The target is a single-stranded DNA-binding protein from Butyricimonas: MIKVIATGNIGKDAELKQIGGNNYACFSIAITEKVKGESRTTWVDVVKHDKEGKLTPYLKKGVRVQVIGKPTTSGYMNKNGDIVSTLTIWVMNELEFQGGMKKEEGNGGGLDNIPQDDIDNLPF

The starting nanobody, numbered sequentially along its chain: QVQLQESGGGLVQPGGSLRLSCAASGSTFSGYNMGWYRQVPGKERELVATINFFDREDFADSARGRFTISRGNAKNTVYLQMNNLKPEDTAVYYCWSQFLDGSEPDTWGQGTQVTVSS

Computed backbone of the complex, before any changes:
Amino acid sequence: MIKVIATGNIGKDAELKQIGGNNYACFSIAITEKVKGESRTTWVDVVKHDKEGKLTPYLKKGVRVQVIGKPTTSGYMNKNGDIVSTLTIWVMNELEFQGGMKKEEGNGGGLDNIPQDDIDNLPF
Amino acid sequence: QVQLQESGGGLVQPGGSLRLSCAASGSTFSGYNMGWYRQVPGKERELVATINFFDREDFADSARGRFTISRGNAKNTVYLQMNNLKPEDTAVYYCWSQFLDGSEPDTWGQGTQVTVSS
Repeated sequence: MIKVIATGNIGKDAELKQIGGNNYACFSIAITEKVKGESRTTWVDVVKHDKEGKLTPYLKKGVRVQVIGKPTTSGYMNKNGDIVSTLTIWVMNELEFQGGMKKEEGNGGGLDNIPQDDIDNLPF
Repeated sequence: QVQLQESGGGLVQPGGSLRLSCAASGSTFSGYNMGWYRQVPGKERELVATINFFDREDFADSARGRFTISRGNAKNTVYLQMNNLKPEDTAVYYCWSQFLDGSEPDTWGQGTQVTVSS
């Protein structure tokens, strides 16, 4: 059995879709990490079981979530001969809302640790 | 058990447009990435465009800027709008589908001929 844990911010509002007779909240999350001092963003697709569709309306763009589920990969070869592959996480029950929203839009300069008077509080 | 049926191919003059359609049939058609490949006789089948289950699109360099791909409101249909067609776009175009978890073989349509000639 393989399970993965992913934490990130939803890229656009989730959609409720049926797959194999079951309802799923379908969305993608952006996972931002520093690698060798550089920010890198990995996109991961999530298929979260949502039998009655009650969770899907809360999975809005910018919301931060952690998911635990089974990974699957799919891929194709583009015209340049490169393999383009996608990680999909199939989630049954393990989705938790995390605090905070991504608040950076542009980076101004060297002293970007100046405190903001704004608070990113979400009721989760 | 998924079957794909293409339509919309034909003969068109250079600079013209065609819209290809791919209808999927079967008991349940959901959870699939979809796309279009093409093949010129004597060459390998090559990617033209894809639209995955999450509506992310990708295009071969030869198609980017001239072709668009979309899903229909009936979630079992995919369209390829081809504009500014050139003689080198002449090929058999195949609809393609792939289930997200890789538990099924990829599915191909029967192909539809596109011919760009004066």

All structures and binding outcomes here are computed predictions, not measurements.

## Phe53Asp

Problem: The binder's Phe53, in CDR2, rests against target Lys17, Ile19 and Cys26, and its backbone hydrogen-bonds to Lys17. Would a Phe53Asp variant be expected to beat the starting design?

Solution: Probably not; it falls short, and the start remains the parent. The model cannot place this variant reliably. Aspartate might complement the lysine, but it probably cannot replace the ring's nonpolar packing.

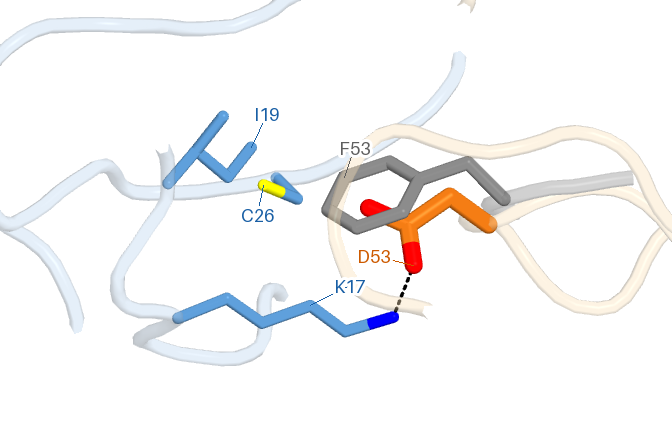
Phe53Asp, with the old side chain gray, the new one orange, and target Lys17, Ile19 and Cys26 blue. Only one of the repeated predictions is pictured each time, with dashes for its possible hydrogen bonds; the text goes by what most predictions agree on, which may be fewer bonds.

## Thr28Ile + Phe53Tyr + Phe54Tyr

Problem: Binder Thr28 has no stable contact, Phe53 sits as described, and Phe54 lies against target Cys26, Phe27, Asp45, Val46 and Val47. What word describes the predicted consequence of Thr28Ile + Phe53Tyr + Phe54Tyr?

Solution: Decline, so the parent stays. No dependable binding arrangement emerges. The added hydroxyls may be costly to bury, but none of the three edits can be blamed individually.

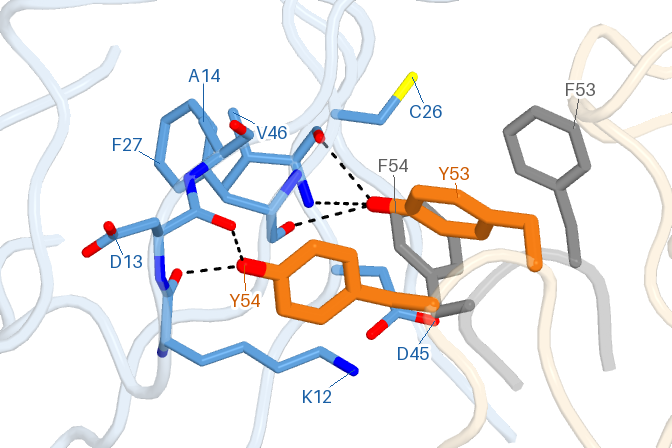
Phe53Tyr and Phe54Tyr, with target residues including Cys26, Phe27 and Asp45.

## Leu100Ile

Problem: Leu100, in the binder's CDR3, leans on target Trp90. Does Leu100Ile help, hurt or do neither?

Solution: It helps predicted binding, and this variant becomes the parent. Ile100 keeps the Trp90 contact and adds a backbone hydrogen bond to target Ser74. Branching closer to the backbone may hold the loop in a shape suited to that bond.

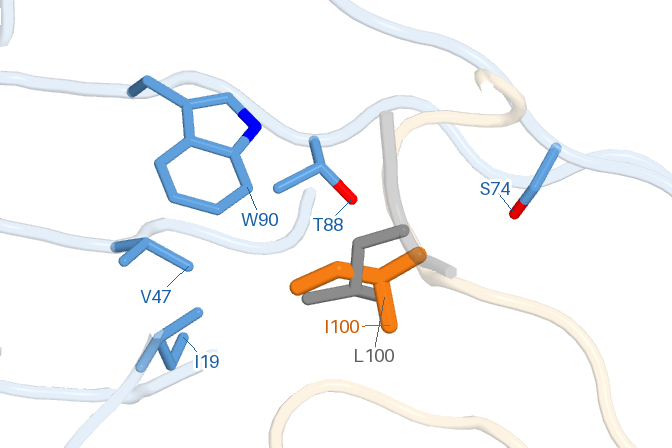
Leu100Ile, with target residues including Ser74 and Trp90.

## Gly102Asp

Problem: The binder's Gly102, in CDR3, only grazes target Thr73 and Ser74. Does Gly102Asp weaken the interaction?

Solution: Yes, the modelled interaction weakens, and the edit is dropped. The variant's placement is uncertain, so contacts offer no explanation. The loop may need glycine's small size or flexibility.

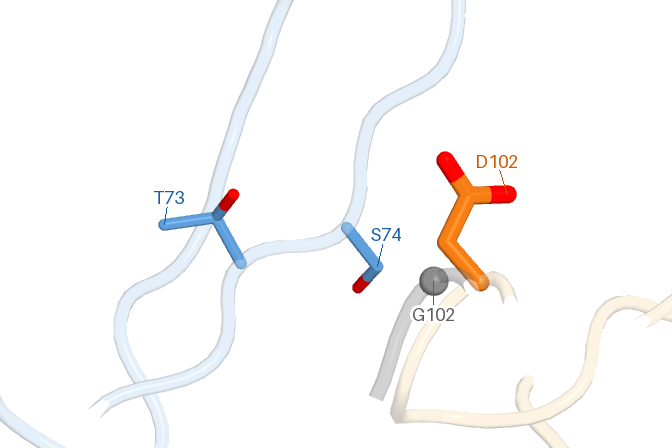
Gly102Asp, with target Thr73 and Ser74.

## Asn33His

Problem: Asn33, in the binder's CDR1, makes only faint contact with target Ser74 in the parent. What is the predicted effect of Asn33His?

Solution: Neutral, and the parent keeps asparagine. His33 hydrogen-bonds to Ser74, but such a bond may merely repay the cost of taking both groups out of water.

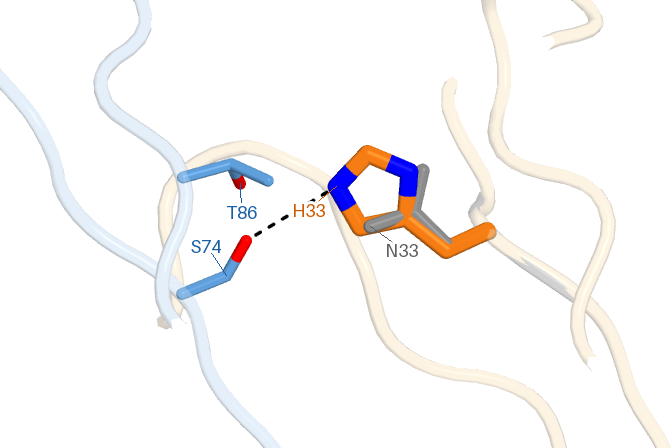
Asn33His, with target Ser74 and Thr86.

## Phe54Lys

Problem: Binder Phe54 covers strand residues Cys26, Phe27, Asp45, Val46 and Val47 of the target. Does the Phe54Lys variant outperform the parent?

Solution: No; it is predicted to underperform by a wide margin and is discarded. The model finds no convincing fit. Despite the nearby Asp45, this patch is largely nonpolar and probably accommodates a charged side chain poorly.

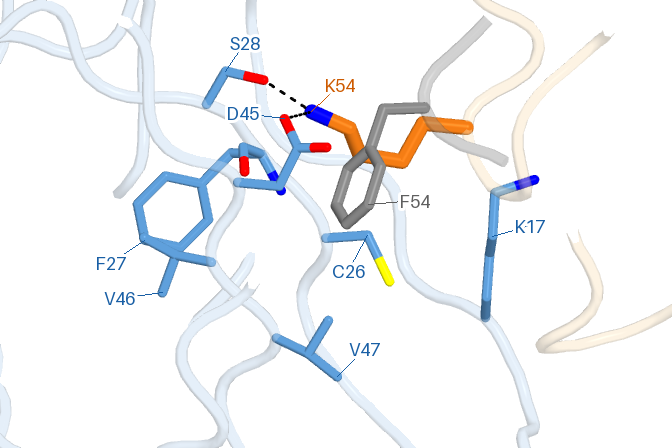
Phe54Lys, with target residues including Cys26, Phe27 and Asp45.

## Phe54Val

Problem: Phe54Val replaces the same binder ring, on the same patch, with a small branched side chain. If built, would this variant beat the parent?

Solution: Probably not; they are predicted to be about even, and Phe54 stays. Val54 reaches only target Cys26 and Phe27. Binder Phe53 trades its packing on target Lys17 and Ile19 for Asp45 and Val47. Binder Asn52 gains a hydrogen bond to target Asp45, while binder Ser30 loses one to target Gln18. This rearrangement may compensate for the missing ring.

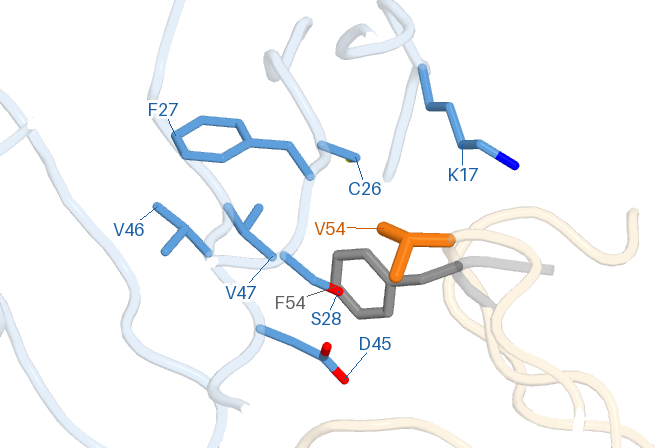
Phe54Val, with target residues including Cys26, Phe27, Asp45 and Val47.

## Thr50Ile

Problem: The binder's Thr50, in CDR2, just brushes target Tyr76. Which verdict sums up the predicted consequence of Thr50Ile?

Solution: Improvement, and the edit joins Leu100Ile in the parent. Ile50 packs against Tyr76, as binder Asp58 now does too. A fully nonpolar side chain probably suits the aromatic ring better than threonine does.

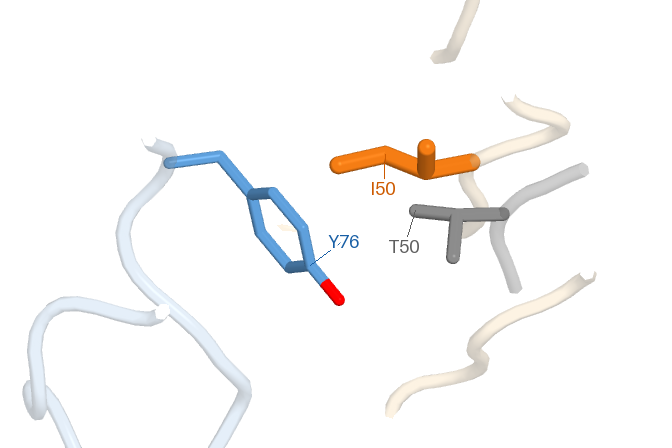
Thr50Ile, with target Tyr76.

## Asp101Thr

Problem: Asp101, in the binder's CDR3, sits against target Thr72 and Trp90. Is Asp101Thr helpful, harmful or neutral?

Solution: Harmful to predicted binding, so aspartate stays. Thr101 touches the same two residues, and the contacts leave the loss unexplained.

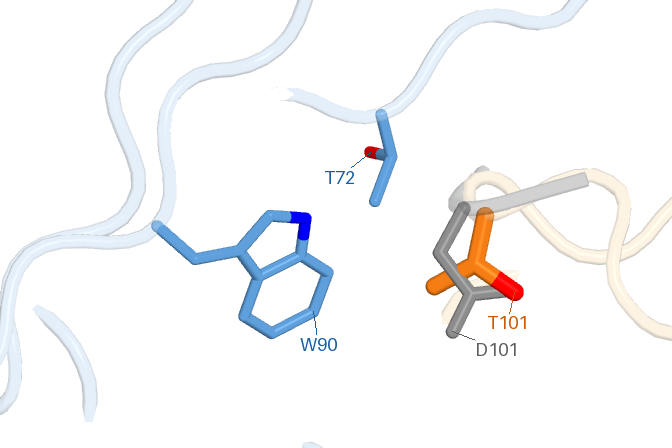
Asp101Thr, with target Thr72 and Trp90.

## Phe54His

Problem: In the current parent, Phe54 contacts target Cys26, Phe27, Asp45 and Val47. Does Phe54His loosen the interaction?

Solution: Yes, computed binding is weaker, and the parent stands. His54 retains only Cys26 and Phe27. Binder Phe53 picks up Asp45 and Val47 but loses its packing and backbone bond with target Lys17. In the binder's framework, Tyr37 gains a hydrogen bond to target Met77, and Leu47 leaves target Tyr76. The smaller, more polar ring seems to fill the patch less well.

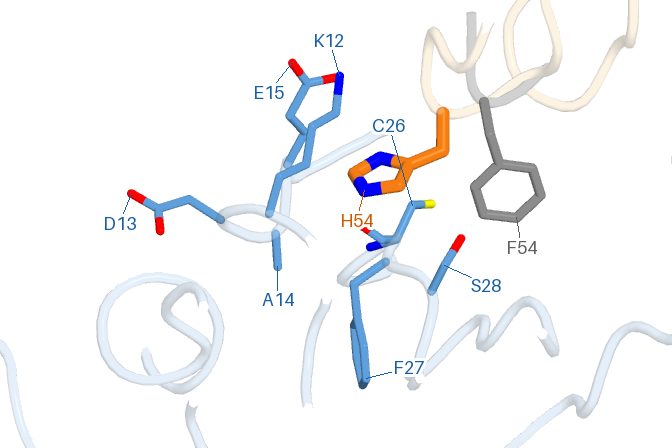
Phe54His, with target residues including Glu15, Cys26 and Phe27.

## Phe54Ile

Problem: Phe54Ile offers those four target residues an aliphatic side chain in place of the binder's ring. What is its predicted effect?

Solution: Negative, so Phe54 is retained. Ile54 packs only against target Cys26. Binder Phe53 again shifts to target Asp45 and Val47, giving up Ile19 and both interactions with Lys17. With valine at position 54, the backbone bond to Lys17 survives, which may explain why these similar side chains fare differently.

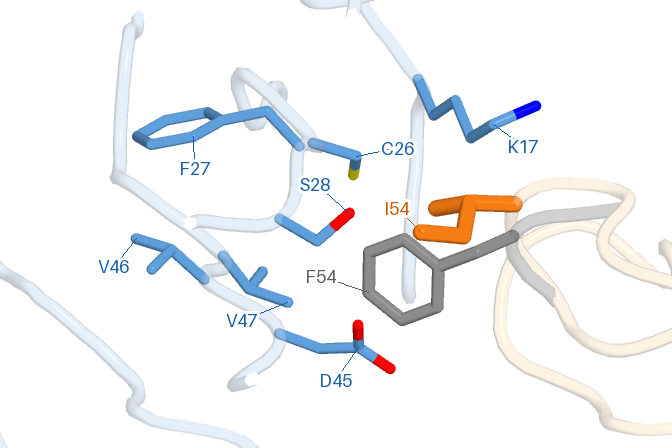
Phe54Ile, with target residues including Lys17, Cys26, Asp45 and Val47.

## Ser30Gly + Asn52Thr + Glu57Ile

Problem: The binder's Ser30, in CDR1, hydrogen-bonds to the backbone of target Gln18, while Asn52 and Glu57 in CDR2 make no lasting contact. Is it fair to say that Ser30Gly + Asn52Thr + Glu57Ile outperforms the parent?

Solution: Yes, it is predicted to bind better, and all three edits enter the parent. Gly30 merely skims target Gln18, Ile19 and Gly20, and the other two still lack steady contacts. The contacts do not explain the gain, and no single edit can take the credit.

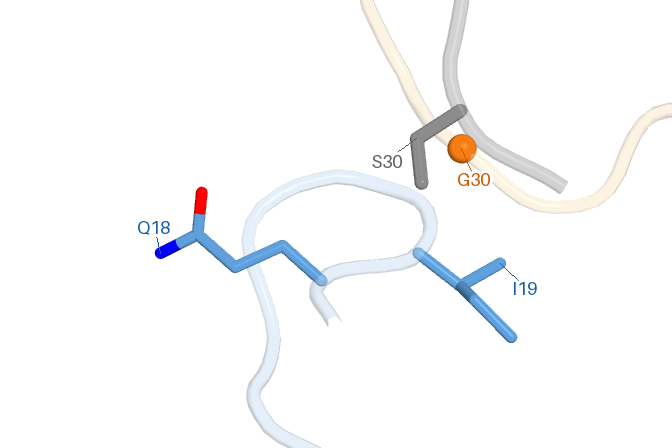
Ser30Gly, with target Gln18 and Ile19.

## Asp55Pro

Problem: The binder's Asp55, in CDR2, forms a salt bridge with target Lys17 but lies near the like-charged Glu15. Would an Asp55Pro variant beat the parent?

Solution: Probably not; its predicted binding falls short, and it is set aside. Pro55 hardly reaches target Lys12 and Lys17. Binder Phe54 loses target Val46, and binder Arg56 loses its hydrogen bond to target Ser28, although the framework gains contacts with target Met77 and Lys79. Losing the bridge and constraining the loop probably outweigh any relief from repulsion.

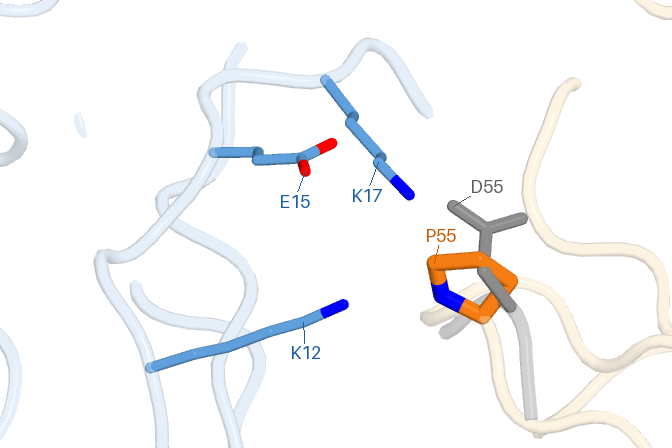
Asp55Pro, with target Lys12, Glu15 and Lys17.

## Ile50Val

Problem: Binder Ile50 rests on target Tyr76. What change in binding is predicted for Ile50Val?

Solution: None. The two are about level, and isoleucine stays. Val50 still packs against Tyr76, suggesting that either branched nonpolar side chain is enough.

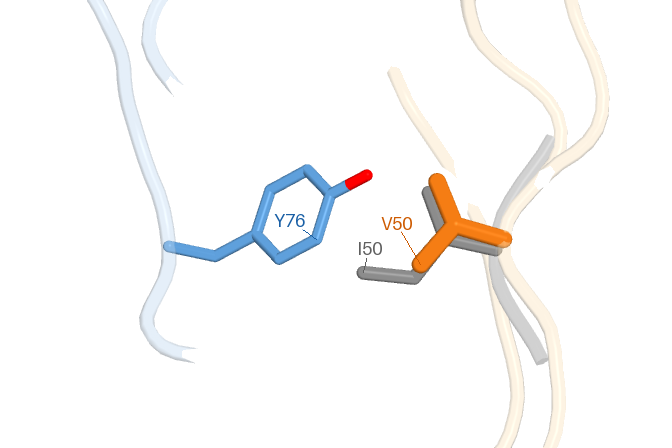
Ile50Val, with target Tyr76.

## Gly31Ala

Problem: Gly31, in the binder's CDR1, lightly touches target Gln18 and Ile19. Does Gly31Ala help, hurt or do neither?

Solution: Neither, by the prediction, so it is not kept. Ala31 packs against target Ile19, and binder Ile100 gains a backbone bond to target Thr72. Meanwhile binder Phe99 loses Ile19 and binder Asp101 loses Thr72, so the changes may cancel.

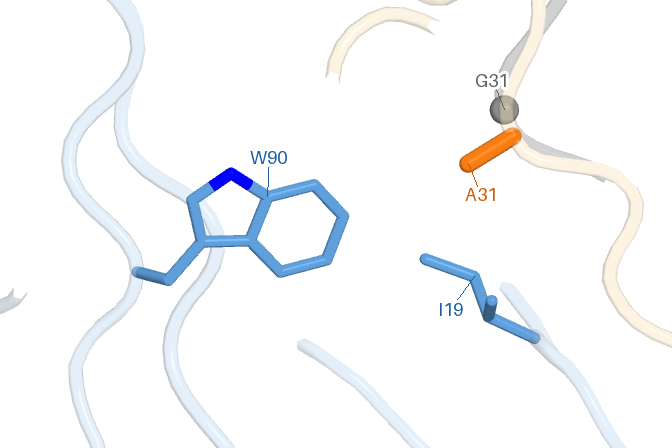
Gly31Ala, with target Ile19 and Trp90.

## The resulting design

The best design carries Ser30Gly + Thr50Ile + Asn52Thr + Glu57Ile + Leu100Ile: QVQLQESGGGLVQPGGSLRLSCAASGSTFGGYNMGWYRQVPGKERELVAIITFFDRIDFADSARGRFTISRGNAKNTVYLQMNNLKPEDTAVYYCWSQFIDGSEPDTWGQGTQVTVSS

It is predicted to bind far better than the start, with moderate confidence in the modelled interface.

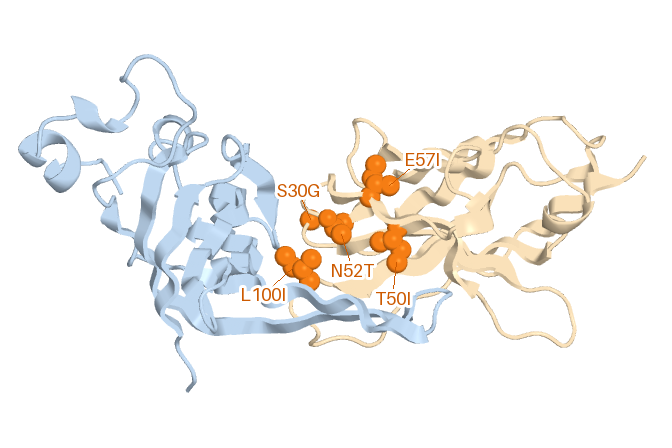
The final complex, with the target pale blue, the binder pale orange and side chains that differ from the start as orange spheres.

The predictions favor a binder that covers the target's strands with nonpolar side chains. In CDR2, Phe53 meets target Lys17, Ile19 and Cys26, while Phe54 covers the patch around target Phe27 and Val47. Of the replacements tried at 54, only valine holds level. Binder position 50 suits isoleucine or valine against target Tyr76, and position 100 prefers isoleucine to leucine against target Trp90.

Around this core, binder Asp55 and Arg56 form salt bridges with target Lys17 and Asp45, respectively. The predictions argue against aspartate at binder positions 53 or 102, proline at 55, threonine at 101, and histidine, isoleucine or especially lysine at 54.